A minibinder against gluconate 2-dehydrogenase subunit 3

The surface that the binder covered on gluconate 2-dehydrogenase subunit 3, from Pseudomonadota, was built from helices and their adjoining loops, with aliphatic and aromatic side chains lying among polar and charged groups. Every structure described here, and every gain, loss or lack of effect, was estimated by computation rather than measured.

Target sequence: MLSQSGVISELSGLEQETLLCVVSHMIPPSEELRLPGASDAKIFADILRSIGRDLPALRRALYVLNEMAGQRLDALAPAHQATLVTSYRSTHPDLAAVLGAVTVRCYYRDDRVMASLGMERRPPFPLGFDVPQGDWSLLEPVRLRGKIYRDVY

Starting sequence of the 70-residue binder: SNYPPPREAERNDDGKPAIYFYDGDDPVVEATLDKDGELVLKSLNGGDPSKINPAAALVAKQVLKWLTPQ

Computed backbone of the complex, before any changes:
């Protein structure tokens, strides 16, 4: 079955729309960071293509999410989606983890995401490092301010 | 030098959601959230975890918040 991105997927159209909706809440686009969201067509196509052995768990995660929504998550207004997703994460953390896993592995490997993240850093030195083959000269740098981490012993 | 972006989200040995930053095939930084929702970075190789890309850290925080019940 073809997805809305043209990728052959074992998920139904309903399952694909539900997944698309939920990943947009998980990793929304950021104009400030110049990053796409996880609902980006290329990233979402990679998610659909890369489900693999996670398919049974992913289908269960999407089924429970839509059951909580009454029918379809994507039919709810965005504020109701956000409230429902918060409840889902609290009541079904193992299912939310499945959604996270299938999304994160594809998001961070996307060429544009990797290129955007590399624009804040100098490329690795040629000696002893792998250098990404992207076109770094065409991308604008991402600036980030403030504390975003804490060390742990 | 800065670490490459993370590749996966898993549960760590404490059962908490975690995201790992890699140097080649070796995980070198573990990112988790504390009870206040703040990003906590743990070095896995004795390096300086503050060298991760700040934008990658922010996206990691977004995903970890997703994985951490409110």
């Amino acid at each position: 079955m073809l997805s809305q991105s043209g990728v052959i997927s074992e998920l139904s159209g309903l399952e694909q729309e539900t997944l698309l909706c939920v990943v947009s809440h998980m990793i929304p686009p950021s104009e400030e960071l110049r990053l796409p969201g996880a609902s980006d067509a290329k990233i979402f196509a990679d998610i659909l293509r890369s489900i693999g052995r996670d398919l049974p768990a992913l289908r269960r995660a999407l089924y429970v999410l839509n059951e909580m929504a009454g029918q379809r998550l994507d039919a709810l207004a965005p504020a109701h989606q956000a409230t429902l997703v918060t409840s889902y994460r609290s009541t079904h953390p193992d299912l939310a983890a499945v959604l996270g896993a299938v999304t994160v592995r594809c998001y961070y490997r996307d060429d544009r995401v990797m290129a955007s993240l590399g624009m804040e850093r100098r490329p690795p030195f040629p000696l002893g490092f792998d250098v990404p083959q992207g076109d770094w000269s065409l991308l604008e740098p991402v600036r980030l301010r403030g504390k975003i981490y804490r060390d742990v012993y | 030098s800065n670490y490459p972006p993370p590749r996966e989200a898993e549960r760590n040995d404490d059962g908490k959601p975690a995201i790992y930053f890699y140097d080649g095939d070796d995980p070198v930084v573990e990112a988790t959230l504390d009870k206040d929702g703040e990003l906590v970075l743990k070095s896995l190789n004795g390096g300086d975890p503050s060298k991760i890309n700040p934008a990658a850290a922010l996206v990691a925080k977004q995903v970890l918040k997703w994985l951490t019940p409110q």

At the start, the binder's helix set Val59 against target Ile27, Tyr107 and Tyr108, Val63 against target Ile27 and Val104, and Trp66 in a largely nonpolar cluster. Loops on either side of the helix and near the amino terminus added contacts. Each candidate was made by swapping binder residues in the parent, the best design up to that point, and was judged against it.

The first candidate combined p.Val40Tyr, p.Ala55Val and p.Ala60Leu. Strand residue Val40 had no lasting contact; in the helix, Ala55 grazed target Leu33, Leu35 and Leu117, and the Ala60 backbone hydrogen-bonded to target Tyr108. By the model, binding was about as likely as before, and the parent stayed. Val55 packed against those leucines and Leu60 against the tyrosine, but the binder shifted and its Ala56 lost a backbone hydrogen bond to target Tyr108, perhaps cancelling the gain.

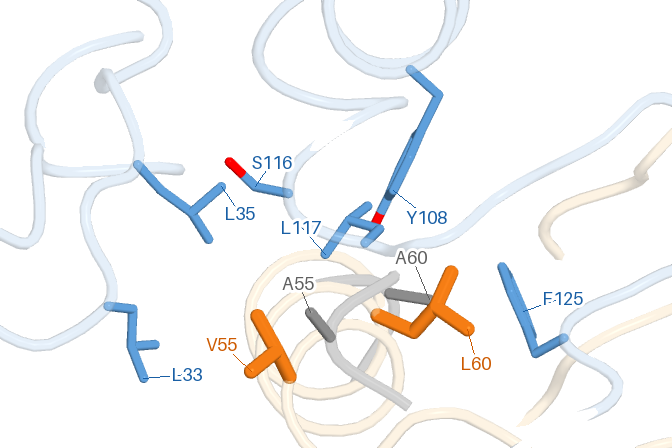
The swaps p.Ala55Val and p.Ala60Leu, with old side chains gray, new ones orange, and target residues including Leu33, Leu35, Tyr108 and Leu117 blue. Each close-up shows one of several predicted models, with close polar atoms joined by dashes; only those that persist from model to model count as bonds in the text.

Next, p.Gly37Arg changed a strand residue with no steady partner, and p.Asn53Ser a loop residue that lay against target Leu117 and hydrogen-bonded to its backbone. The pair was predicted to stabilize the complex, and this candidate became the parent. The binder sat differently, with Ser53 keeping the hydrogen bond and Arg37 near the like charge of target Arg89. These contacts did not explain the gain, though the smaller serine may have allowed a better seating.

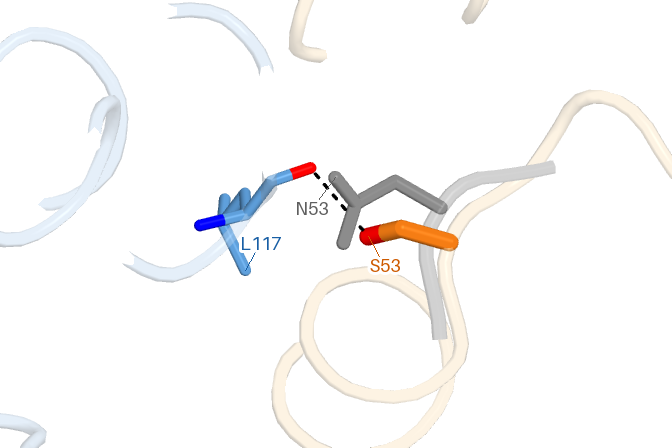
The swap p.Asn53Ser beside target Leu117.

Two loop prolines were replaced in p.Pro6Trp and p.Pro69Gln; the former had rested on target Tyr108, the latter on target Arg89 and Ser90. The model made this candidate less likely to bind. Trp6 still met the tyrosine, while Gln69 lay on target Ser90 and Pro93. Proline restricts the backbone, so looser loops may have been the cost.

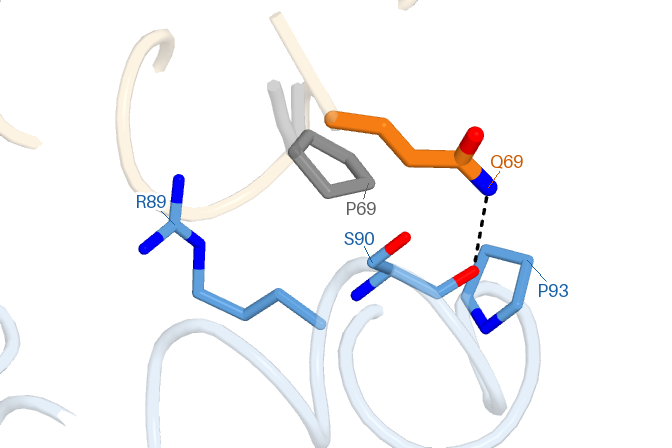
The swap p.Pro69Gln with target Arg89, Ser90 and Pro93.

Another candidate joined p.Pro6Trp to p.Pro5Ile and p.Thr68Glu. Both prolines had touched target Tyr108, Pro5 also reached target Met119, and loop residue Thr68 skimmed target Arg89. The swaps were predicted to destabilize the complex greatly. No reliable placement emerged, so new contacts were unknown; removing adjacent prolines may have left the amino-terminal loop too flexible.

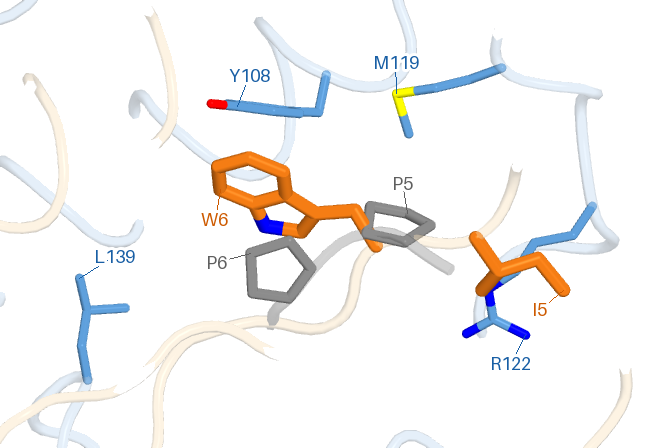
The swaps p.Pro6Trp and p.Pro5Ile with target Tyr108, Met119 and Arg122.

Before p.Ser53Ile and p.Leu58Gly, the serine bonded to the backbone of target Leu117 and the helical leucine leaned on target Leu33. Binding became less likely, by the model. Ile53 packed against target Met119 but had no hydroxyl for the bond, and Gly58 scarcely reached target Leu33. Either loss could have mattered, as could glycine's tendency to loosen helices.

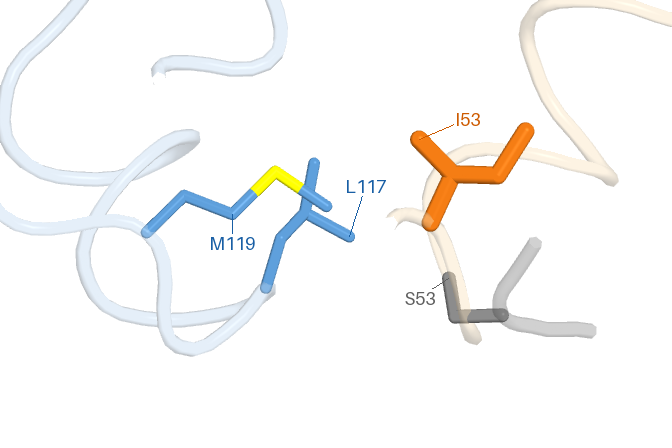
The swap p.Ser53Ile with target Leu117 and Met119.

The swaps p.Pro6Ile, p.Ala9Val and p.Glu10Asp altered the proline on target Tyr108 and two nearby residues without steady contacts in the parent. Together they were predicted to destabilize the complex. Ile6 kept the tyrosine contact and Val9 gained one with target Val104, so the packing offered no explanation; lost proline rigidity was again a possibility.

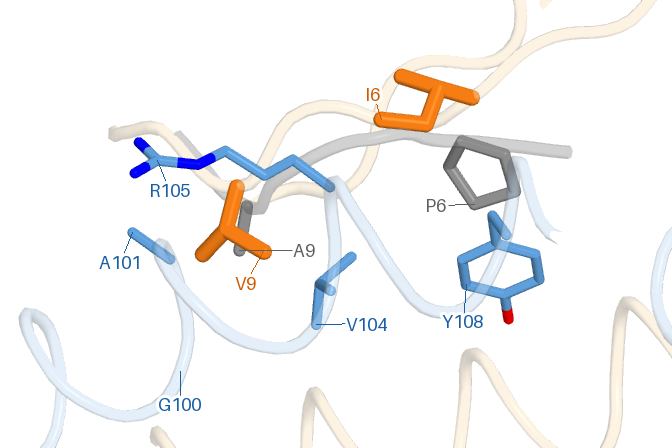
The swaps p.Pro6Ile and p.Ala9Val with target Val104, Arg105 and Tyr108.

In the candidate carrying p.Arg7Ser and p.Val59Leu, the loop arginine had brushed target Val104 and Arg105, and the helical valine had sat on target Tyr107 and Tyr108. Predicted stability was essentially unchanged, and the parent was kept. Leu59 met both tyrosines and Ser7 grazed target Arg105, although binder Ala56 and Ala60 lost contacts. The aromatic patch apparently tolerated a somewhat larger aliphatic group.

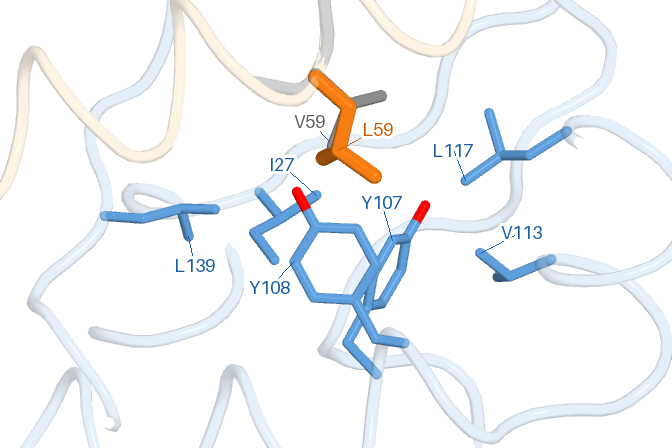
The swap p.Val59Leu with target Ile27, Tyr107 and Tyr108.

The pairing of p.Arg7Pro with p.Gln62Glu changed that same lightly engaged arginine and a helical glutamine at the edge of target Met26 and Ile27. By the model, the candidate was far less likely to bind. It could not be placed with confidence, and the effects of a constrained loop and a new negative charge could not be separated.

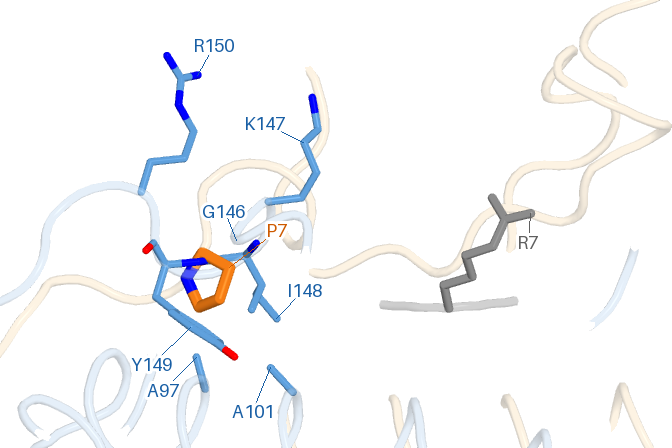
The swap p.Arg7Pro, overlaid on the parent's pose, with target Ala97, Ala101 and Gly146 to Arg150.

With p.Glu10Asp and p.Ala60Met, the changes fell on a strand residue lacking steady contact and the alanine whose backbone bonded to target Tyr108. The prediction was a destabilized complex. Met60 preserved that bond without adding packing, and Asp10 found no partner. The binder shifted, but its contacts gave no clear cause.

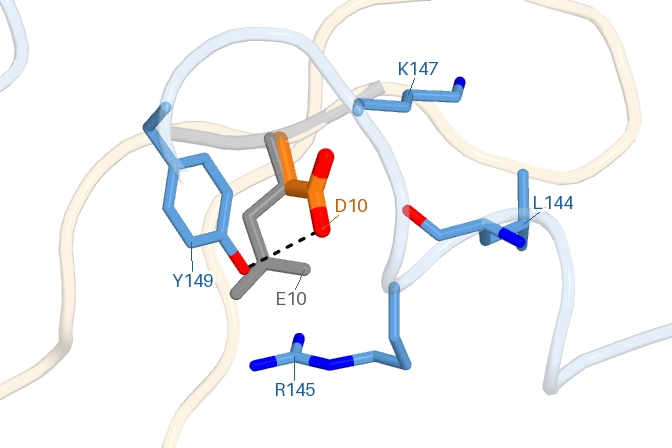
The swap p.Glu10Asp with target Arg145, Lys147 and Tyr149.

Both p.Ser53Trp and p.Ala56Val enlarged residues facing target Leu117, which the serine had engaged by a hydrogen bond and the alanine by packing. They were predicted to destabilize the complex severely, and no dependable pose was found. Tryptophan could not reproduce the short reach of a hydroxyl, and the combined bulk may have crowded this corner.

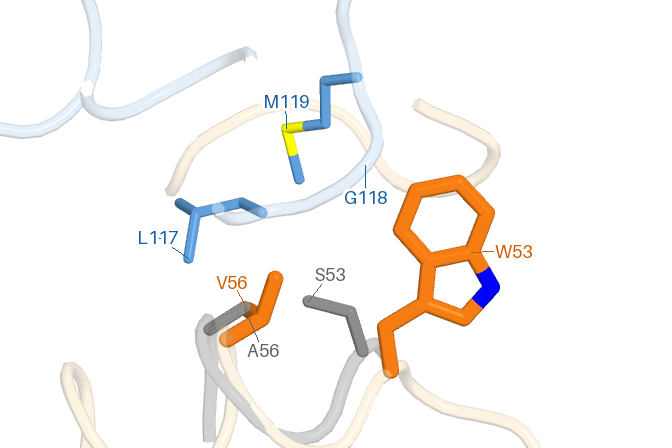
The swaps p.Ser53Trp and p.Ala56Val, overlaid on the parent's pose, with target Leu117, Gly118 and Met119.

A further candidate carried p.Ser53Glu, p.Ala55Val and p.Gln62Ser. Ser53 had bonded to target Leu117, Ala55 had lain against it, and Gln62 had grazed target Met26 and Ile27. This design was less likely to bind, by the model. Val55 kept its packing, but Glu53 lost the hydrogen bond and binder Ala56 slipped off the leucine, suggesting that a long acidic side chain fitted poorly at position 53.

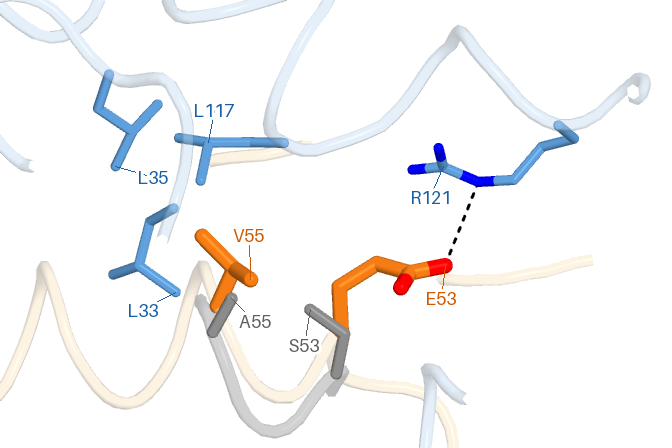
The swaps p.Ala55Val and p.Ser53Glu with target Leu33, Leu35, Leu117 and Arg121.

Farther along the helix, p.Val63Met and p.Leu67Arg replaced residues resting on target Val104 and Ala97, respectively. The pair was predicted to destabilize the complex. The pose was too uncertain to read, but a longer side chain and a charged one may each have matched these small nonpolar partners poorly.

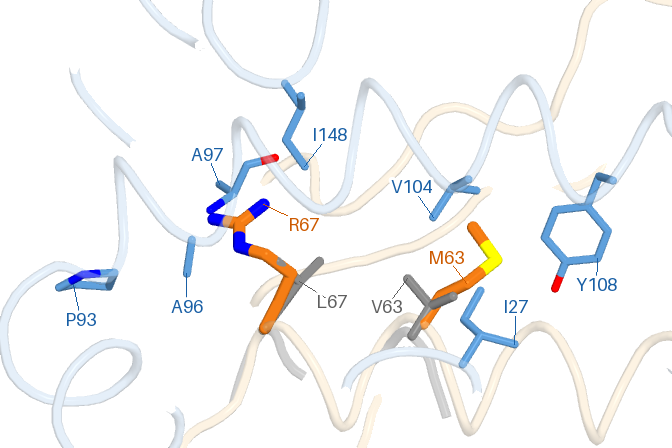
The swaps p.Val63Met and p.Leu67Arg, overlaid on the parent's pose, with target Ile27, Ala97 and Val104.

Then p.Val59Leu returned alongside p.Pro69Glu, altering the valine on target Tyr107 and Tyr108 and the proline on target Arg89 and Ser90. The model rated binding much less likely and gave no trustworthy pose. Because Leu59 had been tolerated in other company, suspicion fell on Glu69, although that swap was never tested alone.

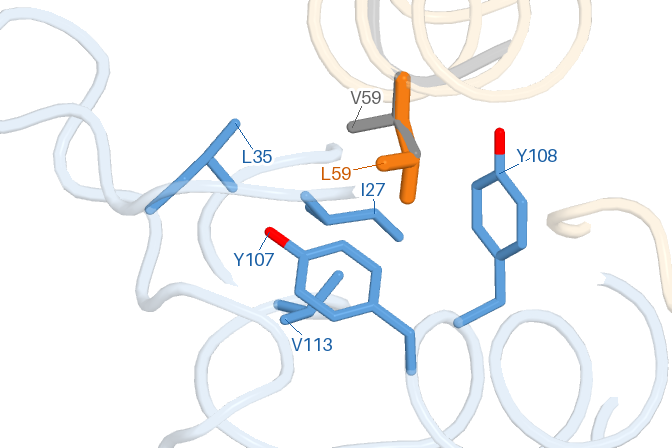
The swap p.Val59Leu, overlaid on the parent's pose, with target Leu35, Tyr107 and Tyr108.

The swaps p.Arg37Lys, p.Leu58Ser and p.Pro69Val involved the arginine near target Arg89, the leucine on target Leu33 and the proline on target Arg89 and Ser90. Their predicted effect was to destabilize the complex. Lys37 left the like charges close, Ser58 hardly met target Leu33, and Val69 moved to target Pro93. Loss of the earlier packing at binder positions 58 and 69 was a plausible cause.

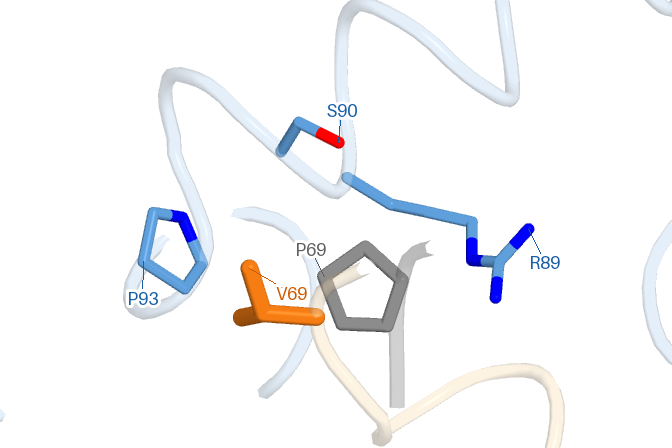
The swap p.Pro69Val with target Arg89, Ser90 and Pro93.

Another combination was p.Pro4Ser, p.Arg7Pro and p.Leu58His. Loop residue Pro4 had only brushed target Met119, as Arg7 had target Val104 and Arg105, while Leu58 lay on target Leu33. By the model, this candidate was far more likely to bind, and it became the parent. Ser4 packed against target Arg122, Pro7 made a backbone-to-backbone hydrogen bond with target Arg105, and His58 retained the leucine contact. In the shifted pose, binder Phe21 reached target Met119 and binder Val59 reached target Leu35, though Ala60 gave up its bond to target Tyr108. The reshaped loop may have fitted better, but Pro7 had fared badly alongside Glu62, so no single swap could take the credit.

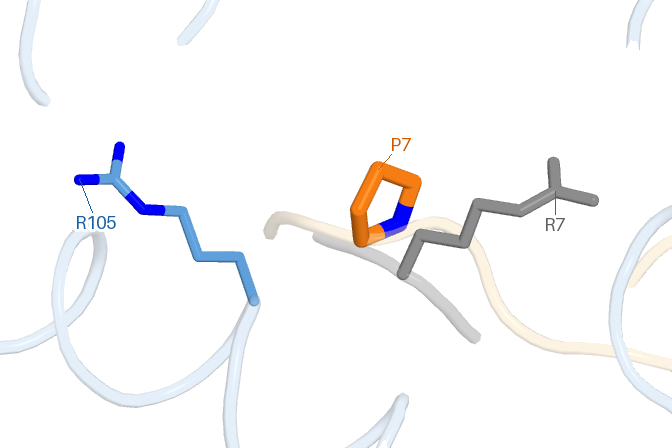
The swap p.Arg7Pro beside target Arg105.

On this parent, p.Tyr3Val and p.Trp66Met were tried together. Loop residue Tyr3 had skimmed target Met119 and Glu120. Trp66 had nestled among target Val22, Met26, Val85, Arg89, Ala96 and Leu99, bonding through its side chain to the alanine's backbone and through its backbone to the arginine. The swaps were predicted to destabilize the complex greatly. In a different pose, Val3 had no steady contact and Met66 lay on target Met26, Ile27, Gly100, Thr103 and Val104 without those bonds. Losing the indole's broad face and hydrogen-bond donor probably mattered most.

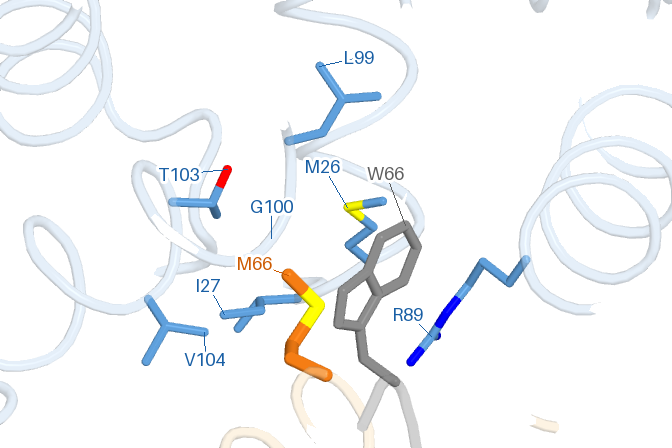
The swap p.Trp66Met with target Met26, Ile27, Arg89, Leu99 and Val104.

Before p.Ser1Arg, p.Ala9Met and p.Ala56Val, Ser1 shared a backbone hydrogen bond with target Gly118, Ala9 had no regular partner, and Ala56 touched target Leu117. Binding was much less likely, by the model. Val56 kept its contact and Met9 grazed target Ala97 and Ala101, but Arg1 came free, binder Pro5 left target Met114 and Met119, and binder Phe21 also left the latter. This peeling away seemed to outweigh a new salt bridge from binder Glu10 to target Arg145.

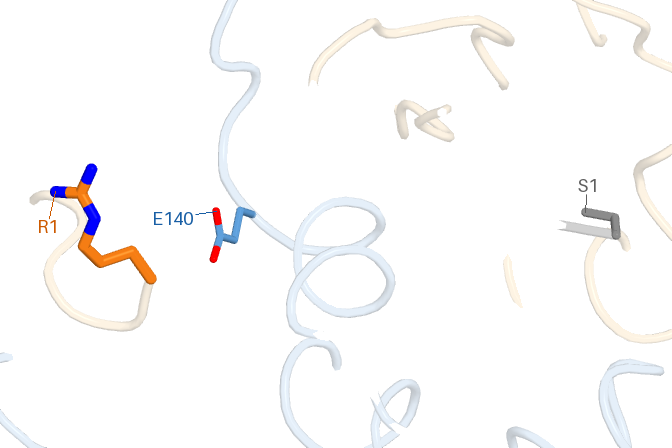
The swap p.Ser1Arg with target Glu140.

The swaps p.Pro7Val, p.Arg11Tyr and p.Ala55Phe replaced the proline bonded to target Arg105, an unengaged strand arginine and an alanine on target Leu117. They were predicted to destabilize the complex. The binder adopted another pose, with Val7 on target Val104 and Tyr108, Tyr11 hydrogen-bonded to target Pro93 and Asp94, and Phe55 on target Leu33, Leu117 and Leu139. These contacts apparently did not compensate for losing the parent's seating and the backbone bond at position 7.

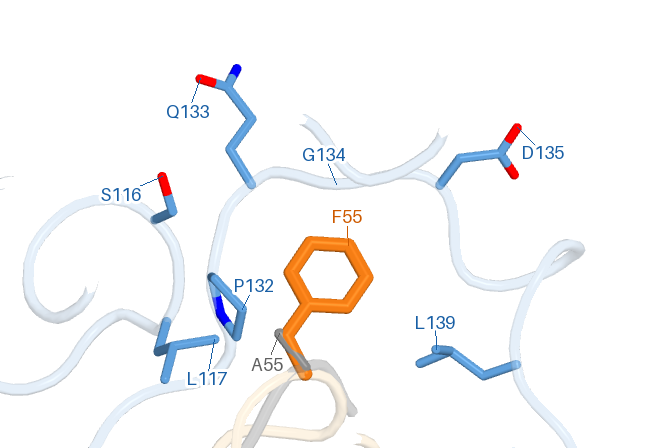
The swap p.Ala55Phe with target Ser116, Leu117 and Leu139.

The best design overall carried p.Pro4Ser, p.Arg7Pro, p.Gly37Arg, p.Asn53Ser and p.Leu58His. By the model, it was far more likely to bind than the start, and its interface was confidently predicted.

Its sequence: SNYSPPPEAERNDDGKPAIYFYDGDDPVVEATLDKDRELVLKSLNGGDPSKISPAAAHVAKQVLKWLTPQ

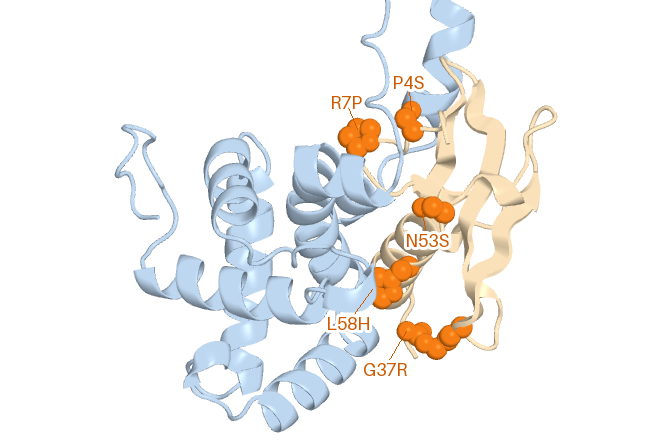
The whole final complex, with the target pale blue, the binder pale orange and side chains that differ from the start as orange spheres.

The predictions favored a binder helix with tryptophan at 66 for the cluster around target Met26 and Ala96, and aliphatic side chains at 59, 63 and 67 for target Tyr107 and Tyr108, Val104, and Ala97, respectively. Around target Leu117 they favored a short hydrogen-bonding serine at binder position 53 and alanines at 55 and 56, while position 58 appeared to need enough bulk to reach target Leu33. In the binder's loops, the preferred arrangement had Ser4 followed by prolines at 5 to 7, backbone bonds from Ser1 and Pro7 to target Gly118 and Arg105, and Pro69 against target Arg89 and Ser90.

The predictions went against candidates with bulky or acidic residues at binder position 53, valine at 56, very small residues at 58, methionine at 63 or 66, or new charges at 62 and 67 to 69, and against those replacing prolines 5 to 7 or 69. Because swaps always came in groups, each of these preferences remained an inference. Added packing was repeatedly not enough to improve predicted binding, particularly when an existing hydrogen bond was lost along the way.